# Fitting an antibody to a bacterial OriC-binding protein

How can an antibody grip a surface where acidic and basic side chains lie among aromatic rings? It must cover the oily patches while leaving partners for any charges it takes out of water. That is the problem posed by this largely helical site on a bacterial OriC-binding nucleoid-associated protein. All structures and binding effects here are computed rather than measured.

Target: MTVQDYLLKFRKISSLESLEKLFDHLNYTLTDDSDIINMYRAADHRRAELISGGRLFDVGQVPKSVWHYVQ

Starting antibody Fv: VH: QITLKESGPTLVKPTQTLTLTCTVSGFSLTSNDVHWIRQPPGKALEWLGVITRSDKKVYNAAFMSRLTITKDNSKNQVVLTMNNMDPVDTATYYCARKWSYFGGLDYWGQGTLVTVSS VL: DIQMTQSPSSLSASVGDRVTITCKASQDVNDLLAWYQQKPGKAPKLLIYDATKLETGVPDRFSGSGYGTDFTFTISSLQPEDIATYFCQQLNKFPFTFGQGTKLEIK

Predicted structure:
């Protein structure tokens, strides 16, 4: 699955608590390297959206200043 | 201030096990991935593997049979173990940070030269 | 594994010259490509991440472009302190492979 595919899964979620539950499940179950990389990127992207008041960003367009809050 | 520092032996004998410790500061191992890279003298960089913030480990298949990466989040330490060292494994070994979204290793340790000889 | 091929392997240029280095991936890596500078005896330093984005504190004479498989790294006006070996790395698929490097010298 692509970053966009995982992002669409995470975008069905509106709270960080629910996002972390889905992330933990996927992190436990995924074994394919590309799926793991793409899922991690999508999860971080969605974390950034949720801490930005729900603002949506296209893949690769999250400003570096927003990433400060995800860390 | 973000730092990483590799420590361990600088000389190992063939067949011995190498153990290197990467000590990190200024960031949490629960929110950042740590990679191991090596560079044989005068040659290209070789990616060895990663331990993710969630303890998932991925190894370069070329080294997978003899490579282990572990970490202790509370001690800010990531440990590389490589079994059955050979003179061709002589290299400078680096640990580096990757924030999982960015396409780049943004902070590197200074590296440690490990020489494998009799 | 995705192979990263840099061109040229080495080059020599004068202070003030525009320098261009290319990196070609054997498979699509999207924009997940980094450029590093490595000075003798030092660790690599990240210059460009996500193919085009300048790392904090890096002079704006450094730039990157490309997407997919073909990437370009440019120094707009070469300075004496830019003597180094430059590497690309893809971060789209494990293992995160590096290019073989480009050794840059000043005439």

Binder residues are marked HC (heavy chain) or LC (light chain) and numbered sequentially along each chain. Unmarked residues belong to the target. Each mutant is made from, and compared with, the best design so far, called the template.

## HC W to Y at 99, LC K to R at 53, LC N to Y at 92

Q: Do these changes weaken or strengthen the predicted association?

A: They weaken it, so the template stays. In the template, HC W99 in CDR-H3 rests against W67, LC K53 hydrogen-bonds to the G60 backbone, and LC N92 grazes I37. The mutant has no reliable pose, so its contacts cannot explain the loss.

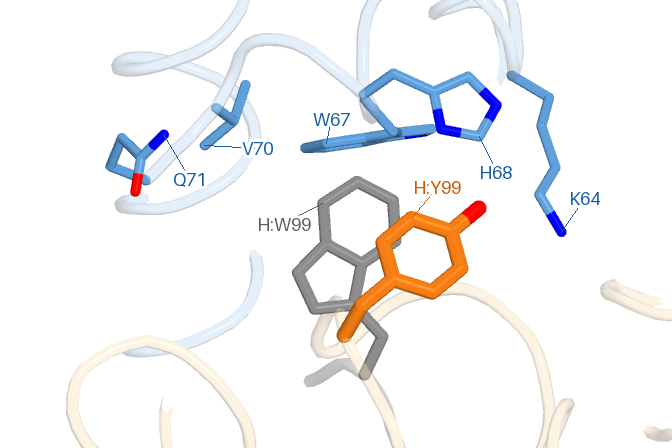
HC W to Y at position 99 with K64, W67 and H68, showing the old side chain in gray, the new in orange and target residues in blue. Only one of the repeated predictions is pictured each time, with dashes for its possible hydrogen bonds; the discussion ignores those that don't recur across predictions.

## LC Y to K at 49

Q: Is this change predicted to be affinity-enhancing, affinity-reducing or neutral?

A: Strongly affinity-reducing, and it is dropped. The framework residue LC Y49 lies against K64. Replacing its ring with another positive charge plausibly causes repulsion, though the mutant's placement is uncertain.

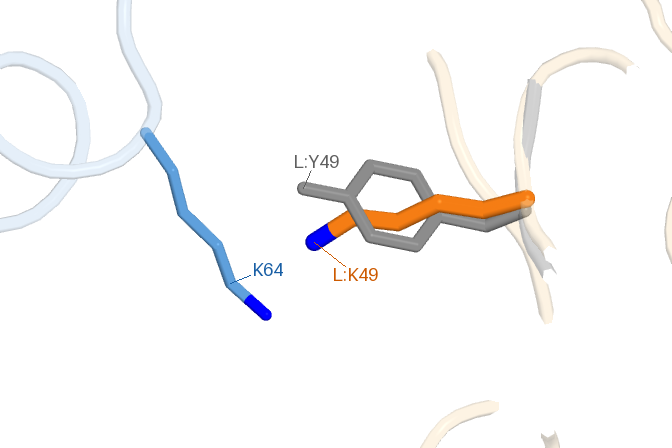
LC Y to K at position 49 with K64, overlaid on the template's pose.

## HC K to L at 56, HC S to D at 100

Q: Briefly, what do these changes do to modelled binding?

A: They impair it, and neither is kept. HC K56 in CDR-H2 hydrogen-bonds to the N27 backbone and touches I36, while HC S100 hydrogen-bonds to D44. Leucine's side chain cannot donate a hydrogen bond, and aspartate may repel D44, but there is no dependable structure to confirm either cause.

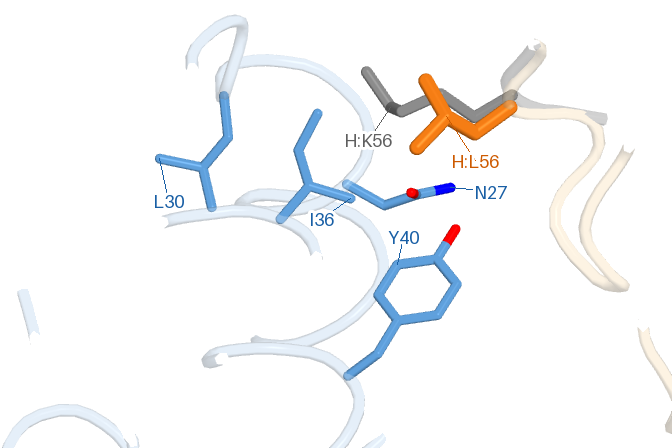
HC K to L at position 56 with N27, L30 and I36, overlaid on the template's pose.

## HC R to K at 53

Q: What is the predicted binding outcome?

A: No meaningful shift, so arginine stays. The pose moves, but either residue at this CDR-H2 position forms a salt bridge with D44 while sitting near the like charge of R47. Lysine seems to offer the same compromise.

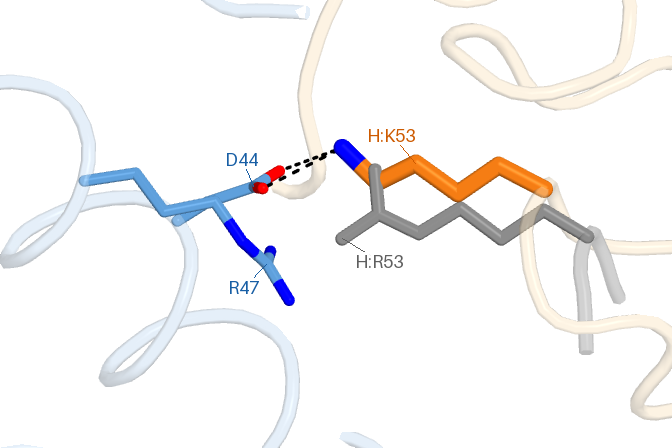
HC R to K at position 53 with D44 and R47.

## HC S to A at 54

Q: Does alanine weaken or strengthen the computed association?

A: It strengthens it, and this mutant becomes the template. HC S54 only brushes F23, N27 and Y40, whereas alanine settles against F23 and hydrogen-bonds to N27 through its own backbone. Removing the hydroxyl probably suits the aromatic neighbour.

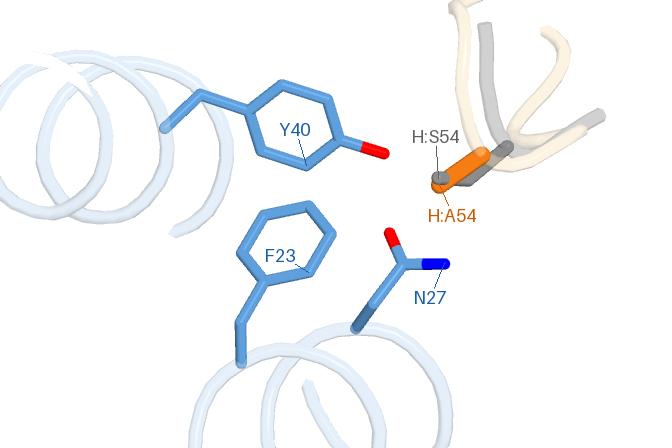
HC S to A at position 54 with F23, N27 and Y40.

## HC R to Y at 53

Q: How would you classify this change's effect on predicted affinity?

A: Affinity-enhancing, and it is carried forward. Tyrosine gives up the D44 salt bridge but lies against F23, Y40 and R47 and hydrogen-bonds to both D44 and R47. A neutral ring with a polar tip probably fits this mixed patch while relieving repulsion from R47.

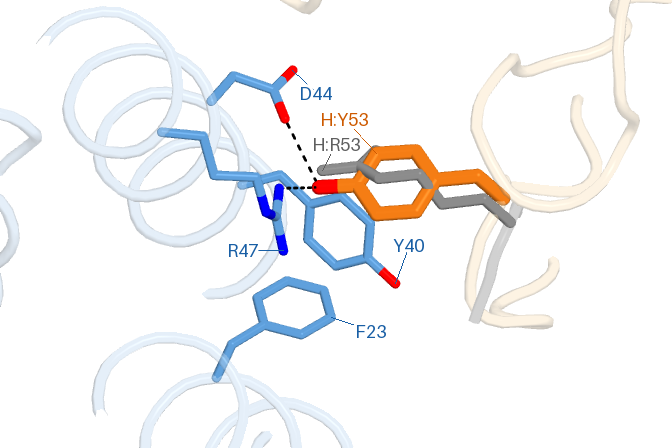
HC R to Y at position 53 with F23, Y40, D44 and R47.

## HC K to L at 56, LC D to Y at 50

Q: In short, how does this pair affect predicted binding?

A: It impairs it severely, and the template stands. HC K56 now hydrogen-bonds to the backbones of N27 and L30, while LC D50 has no lasting target contact. Losing the lysine's bonds may matter, but the changes are not separated and the mutant cannot be placed reliably.

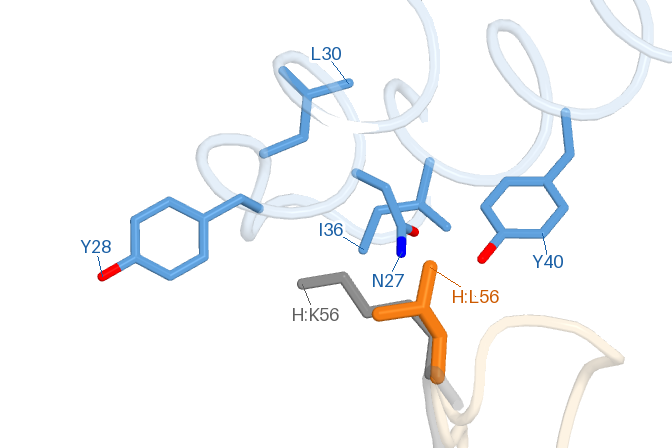
HC K to L at position 56 with N27, L30 and I36, superimposed on the template's pose.

## HC A to S at 54, LC K to R at 53, LC L to W at 91

Q: What binding outcome is expected?

A: A large reduction, so none is kept. In the template, HC A54 contacts F23 and Y40, LC K53 bonds to the G60 backbone, and the LC L91 backbone bonds to R41. Serine reverses a favorable change and tryptophan may crowd its surroundings, though no trustworthy pose shows this.

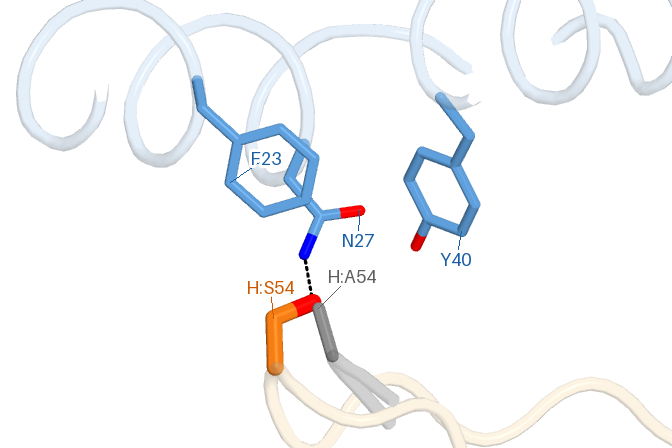
HC A to S at position 54 with F23, N27 and Y40.

## HC Y to I at 101, LC L to Y at 32

Q: Does this pair weaken or strengthen the modelled association?

A: It does neither, and the template stays. HC I101 keeps the tyrosine's packing against I37, Y40 and R41, but loses its D44 contacts and its backbone bond to R41. LC Y32 in CDR-L1 leans on R41, which leucine only skims. Gain and loss may cancel.

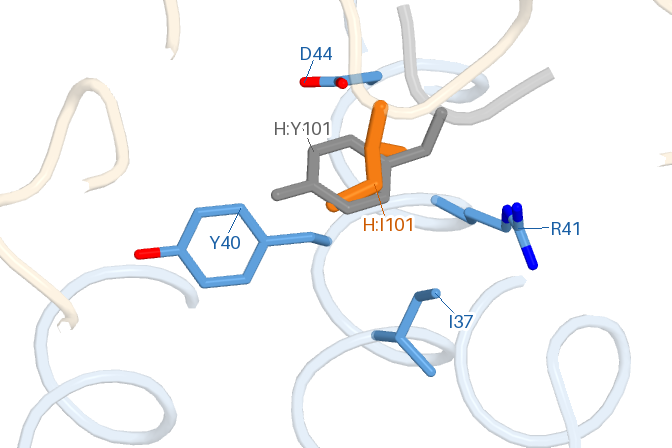
HC Y to I at position 101 with I37, Y40, R41 and D44.

## LC K to N at 53

Q: Is asparagine affinity-enhancing, affinity-reducing or neutral in the prediction?

A: Neutral, so lysine remains. This CDR-L2 position loses its hydrogen bond to the G60 backbone, while HC Y101 gains one there. The lysine's bond appears replaceable.

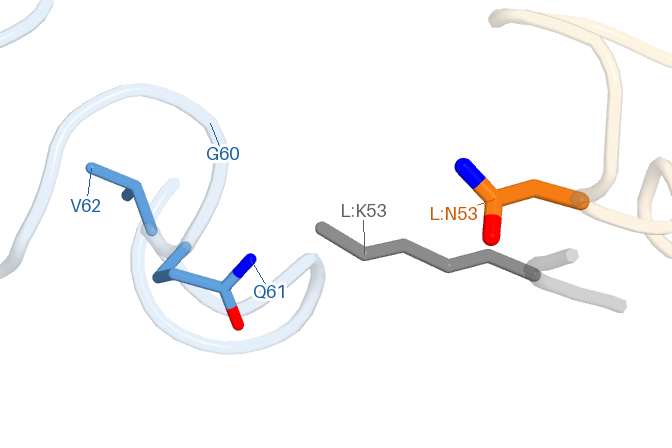
LC K to N at position 53 with G60, Q61 and V62.

## HC K to M at 56, HC S to P at 100, LC N to S at 92

Q: Briefly, what happens to computed binding?

A: It is impaired, and the changes are dropped. HC M56 keeps the I36 contact but loses the bonds to N27 and L30. HC P100 touches D44 where serine touches W67, and LC S92 gives up the asparagine's bonds to R41. Lost hydrogen bonding is a likely cause, though no single change can be blamed.

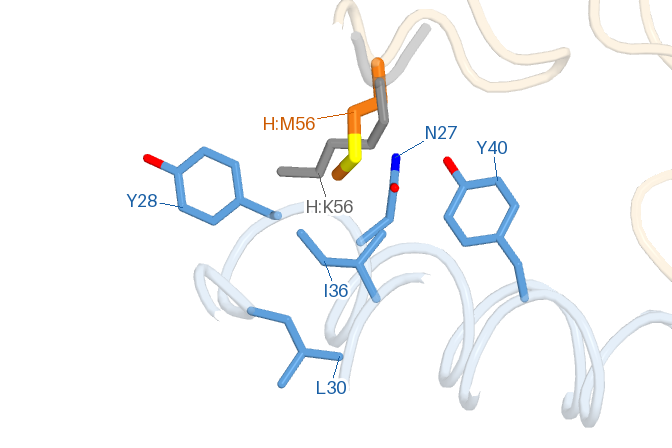
HC K to M at position 56 with N27, L30 and I36.

## HC Y to F at 53

Q: What is the modelled binding outcome of removing this hydroxyl?

A: A reduction, so tyrosine stays. Phenylalanine still meets F23 and Y40 but cannot hydrogen-bond to D44 or R47, suggesting that the polar tip contributes beyond the ring.

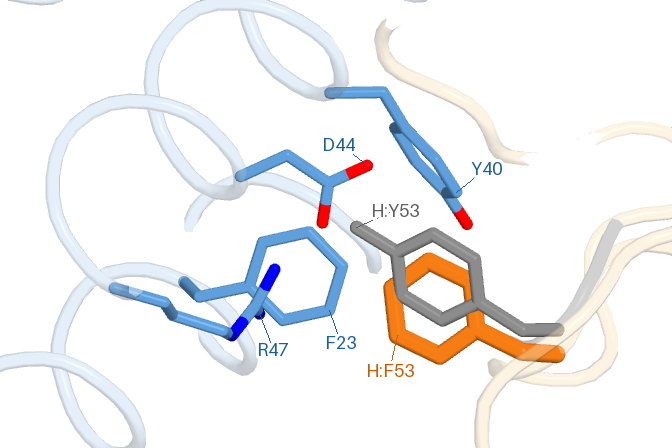
HC Y to F at position 53 with F23, Y40, D44 and R47.

## HC Y to M at 53

Q: Does methionine weaken or strengthen the predicted association?

A: It weakens it and is set aside. Methionine retains packing against R47 but loses F23, Y40 and the hydrogen bonds. A flexible nonpolar chain apparently cannot replace the ring and its hydroxyl.

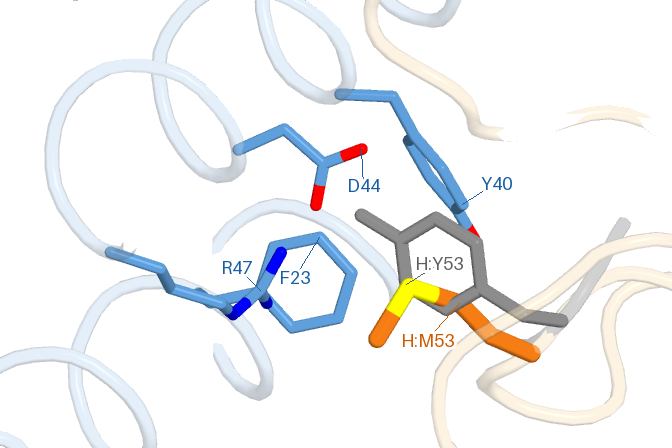
HC Y to M at position 53 with F23, Y40, D44 and R47.

## HC T to L at 52, HC Y to G at 101, LC L to Y at 32

Q: Should this mutant be classed as enhancing, reducing or neutral for predicted affinity?

A: Enhancing, and it becomes the template. HC L52 stays against Y40 without threonine's hydrogen bond. HC G101 sheds the ring's packing yet keeps its backbone bonds to R41 and D44, while LC Y32 adds contact with R41. Isoleucine at HC position 101 lacks those bonds, so the backbone may matter more than the side chain, although HC L52 could also explain the gain.

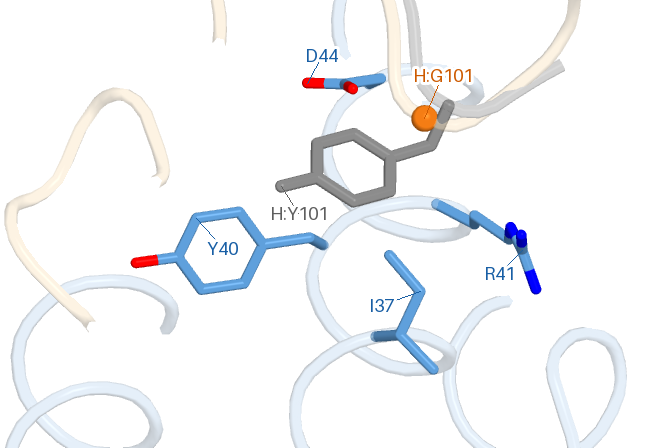
HC Y to G at position 101 with I37, Y40, R41 and D44.

## HC S to K at 100, HC F to I at 102

Q: In brief, what does this CDR-H3 pair do to expected binding?

A: It improves it, and both changes enter the template. HC K100 keeps serine's W67 contact and adds a D44 salt bridge and a hydrogen bond to the Q71 backbone, despite nearby R47. HC I102 trades R41, H45, V59 and W67 for K64. Lysine's reach and charge may help, but the credit belongs to the pair.

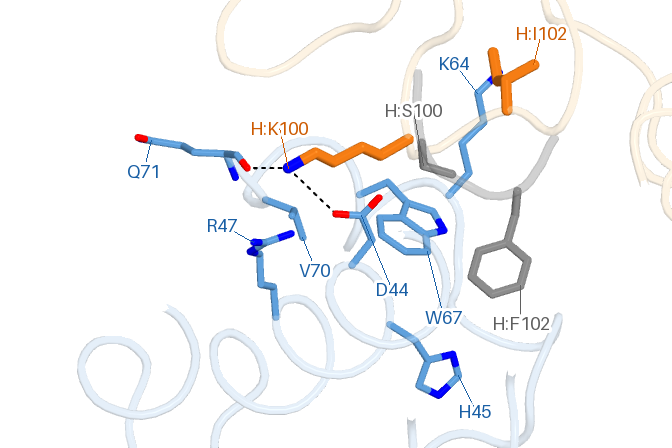
HC S to K at position 100 and HC F to I at position 102 with D44, R47, K64, W67 and Q71.

## HC A to G at 54, HC K to Q at 100

Q: What is the computed binding outcome?

A: A reduction, and the template holds. HC G54 hydrogen-bonds through its backbone to N27 and Y40 but loses alanine's packing on F23 and Y40. HC Q100 still touches D44 and W67, without the salt bridge or the Q71 bond. Either loss could be responsible.

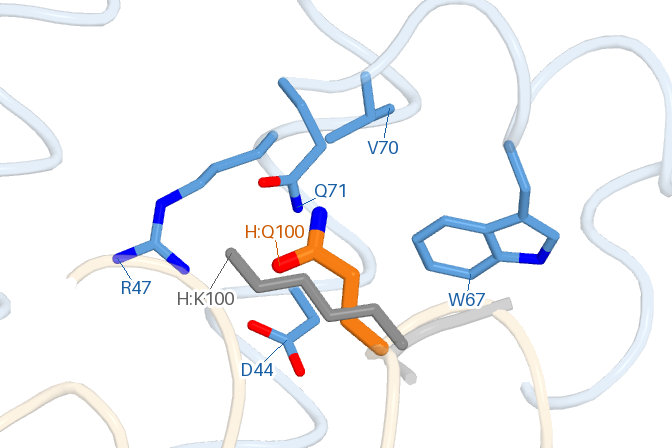
HC K to Q at position 100 with D44, R47, W67 and Q71.

## What this target wants from a binder

The best design in the series combines HC L52, Y53, A54, K100, G101 and I102 with LC Y32, and is predicted to bind far better than the start.

Its sequence: VH: QITLKESGPTLVKPTQTLTLTCTVSGFSLTSNDVHWIRQPPGKALEWLGVILYADKKVYNAAFMSRLTITKDNSKNQVVLTMNNMDPVDTATYYCARKWKGIGGLDYWGQGTLVTVSS VL: DIQMTQSPSSLSASVGDRVTITCKASQDVNDYLAWYQQKPGKAPKLLIYDATKLETGVPDRFSGSGYGTDFTFTISSLQPEDIATYFCQQLNKFPFTFGQGTKLEIK

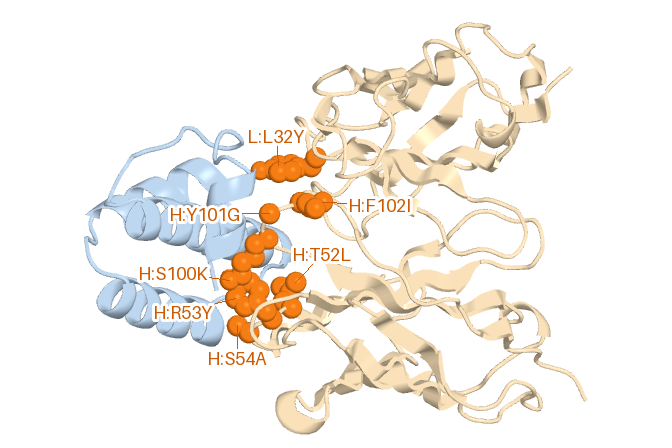
The whole complex, with the target pale blue, the binder pale orange and side chains that differ from the start as orange spheres.

The predictions most clearly favor tyrosine at HC position 53, with its ring against F23 and Y40 and its hydroxyl available to D44 and R47. Beside it, they prefer the small nonpolar HC A54 to serine.

Combined changes give less direct support for leucine at HC position 52, hydrogen-bonding lysines at HC positions 56 and 100, glycine and isoleucine at HC positions 101 and 102, and a ring at LC position 32 against R41. In the modelled complex, HC W99 also covers W67 and H68, LC E55 pairs with K64, and LC F94 and LC F96 cover I37.

The predictions argue against replacing LC Y49 with lysine near K64, and against removing the hydroxyl or ring of HC Y53. More tentatively, they disfavor nonpolar replacements for HC K56 and an acid at HC position 100, facing D44.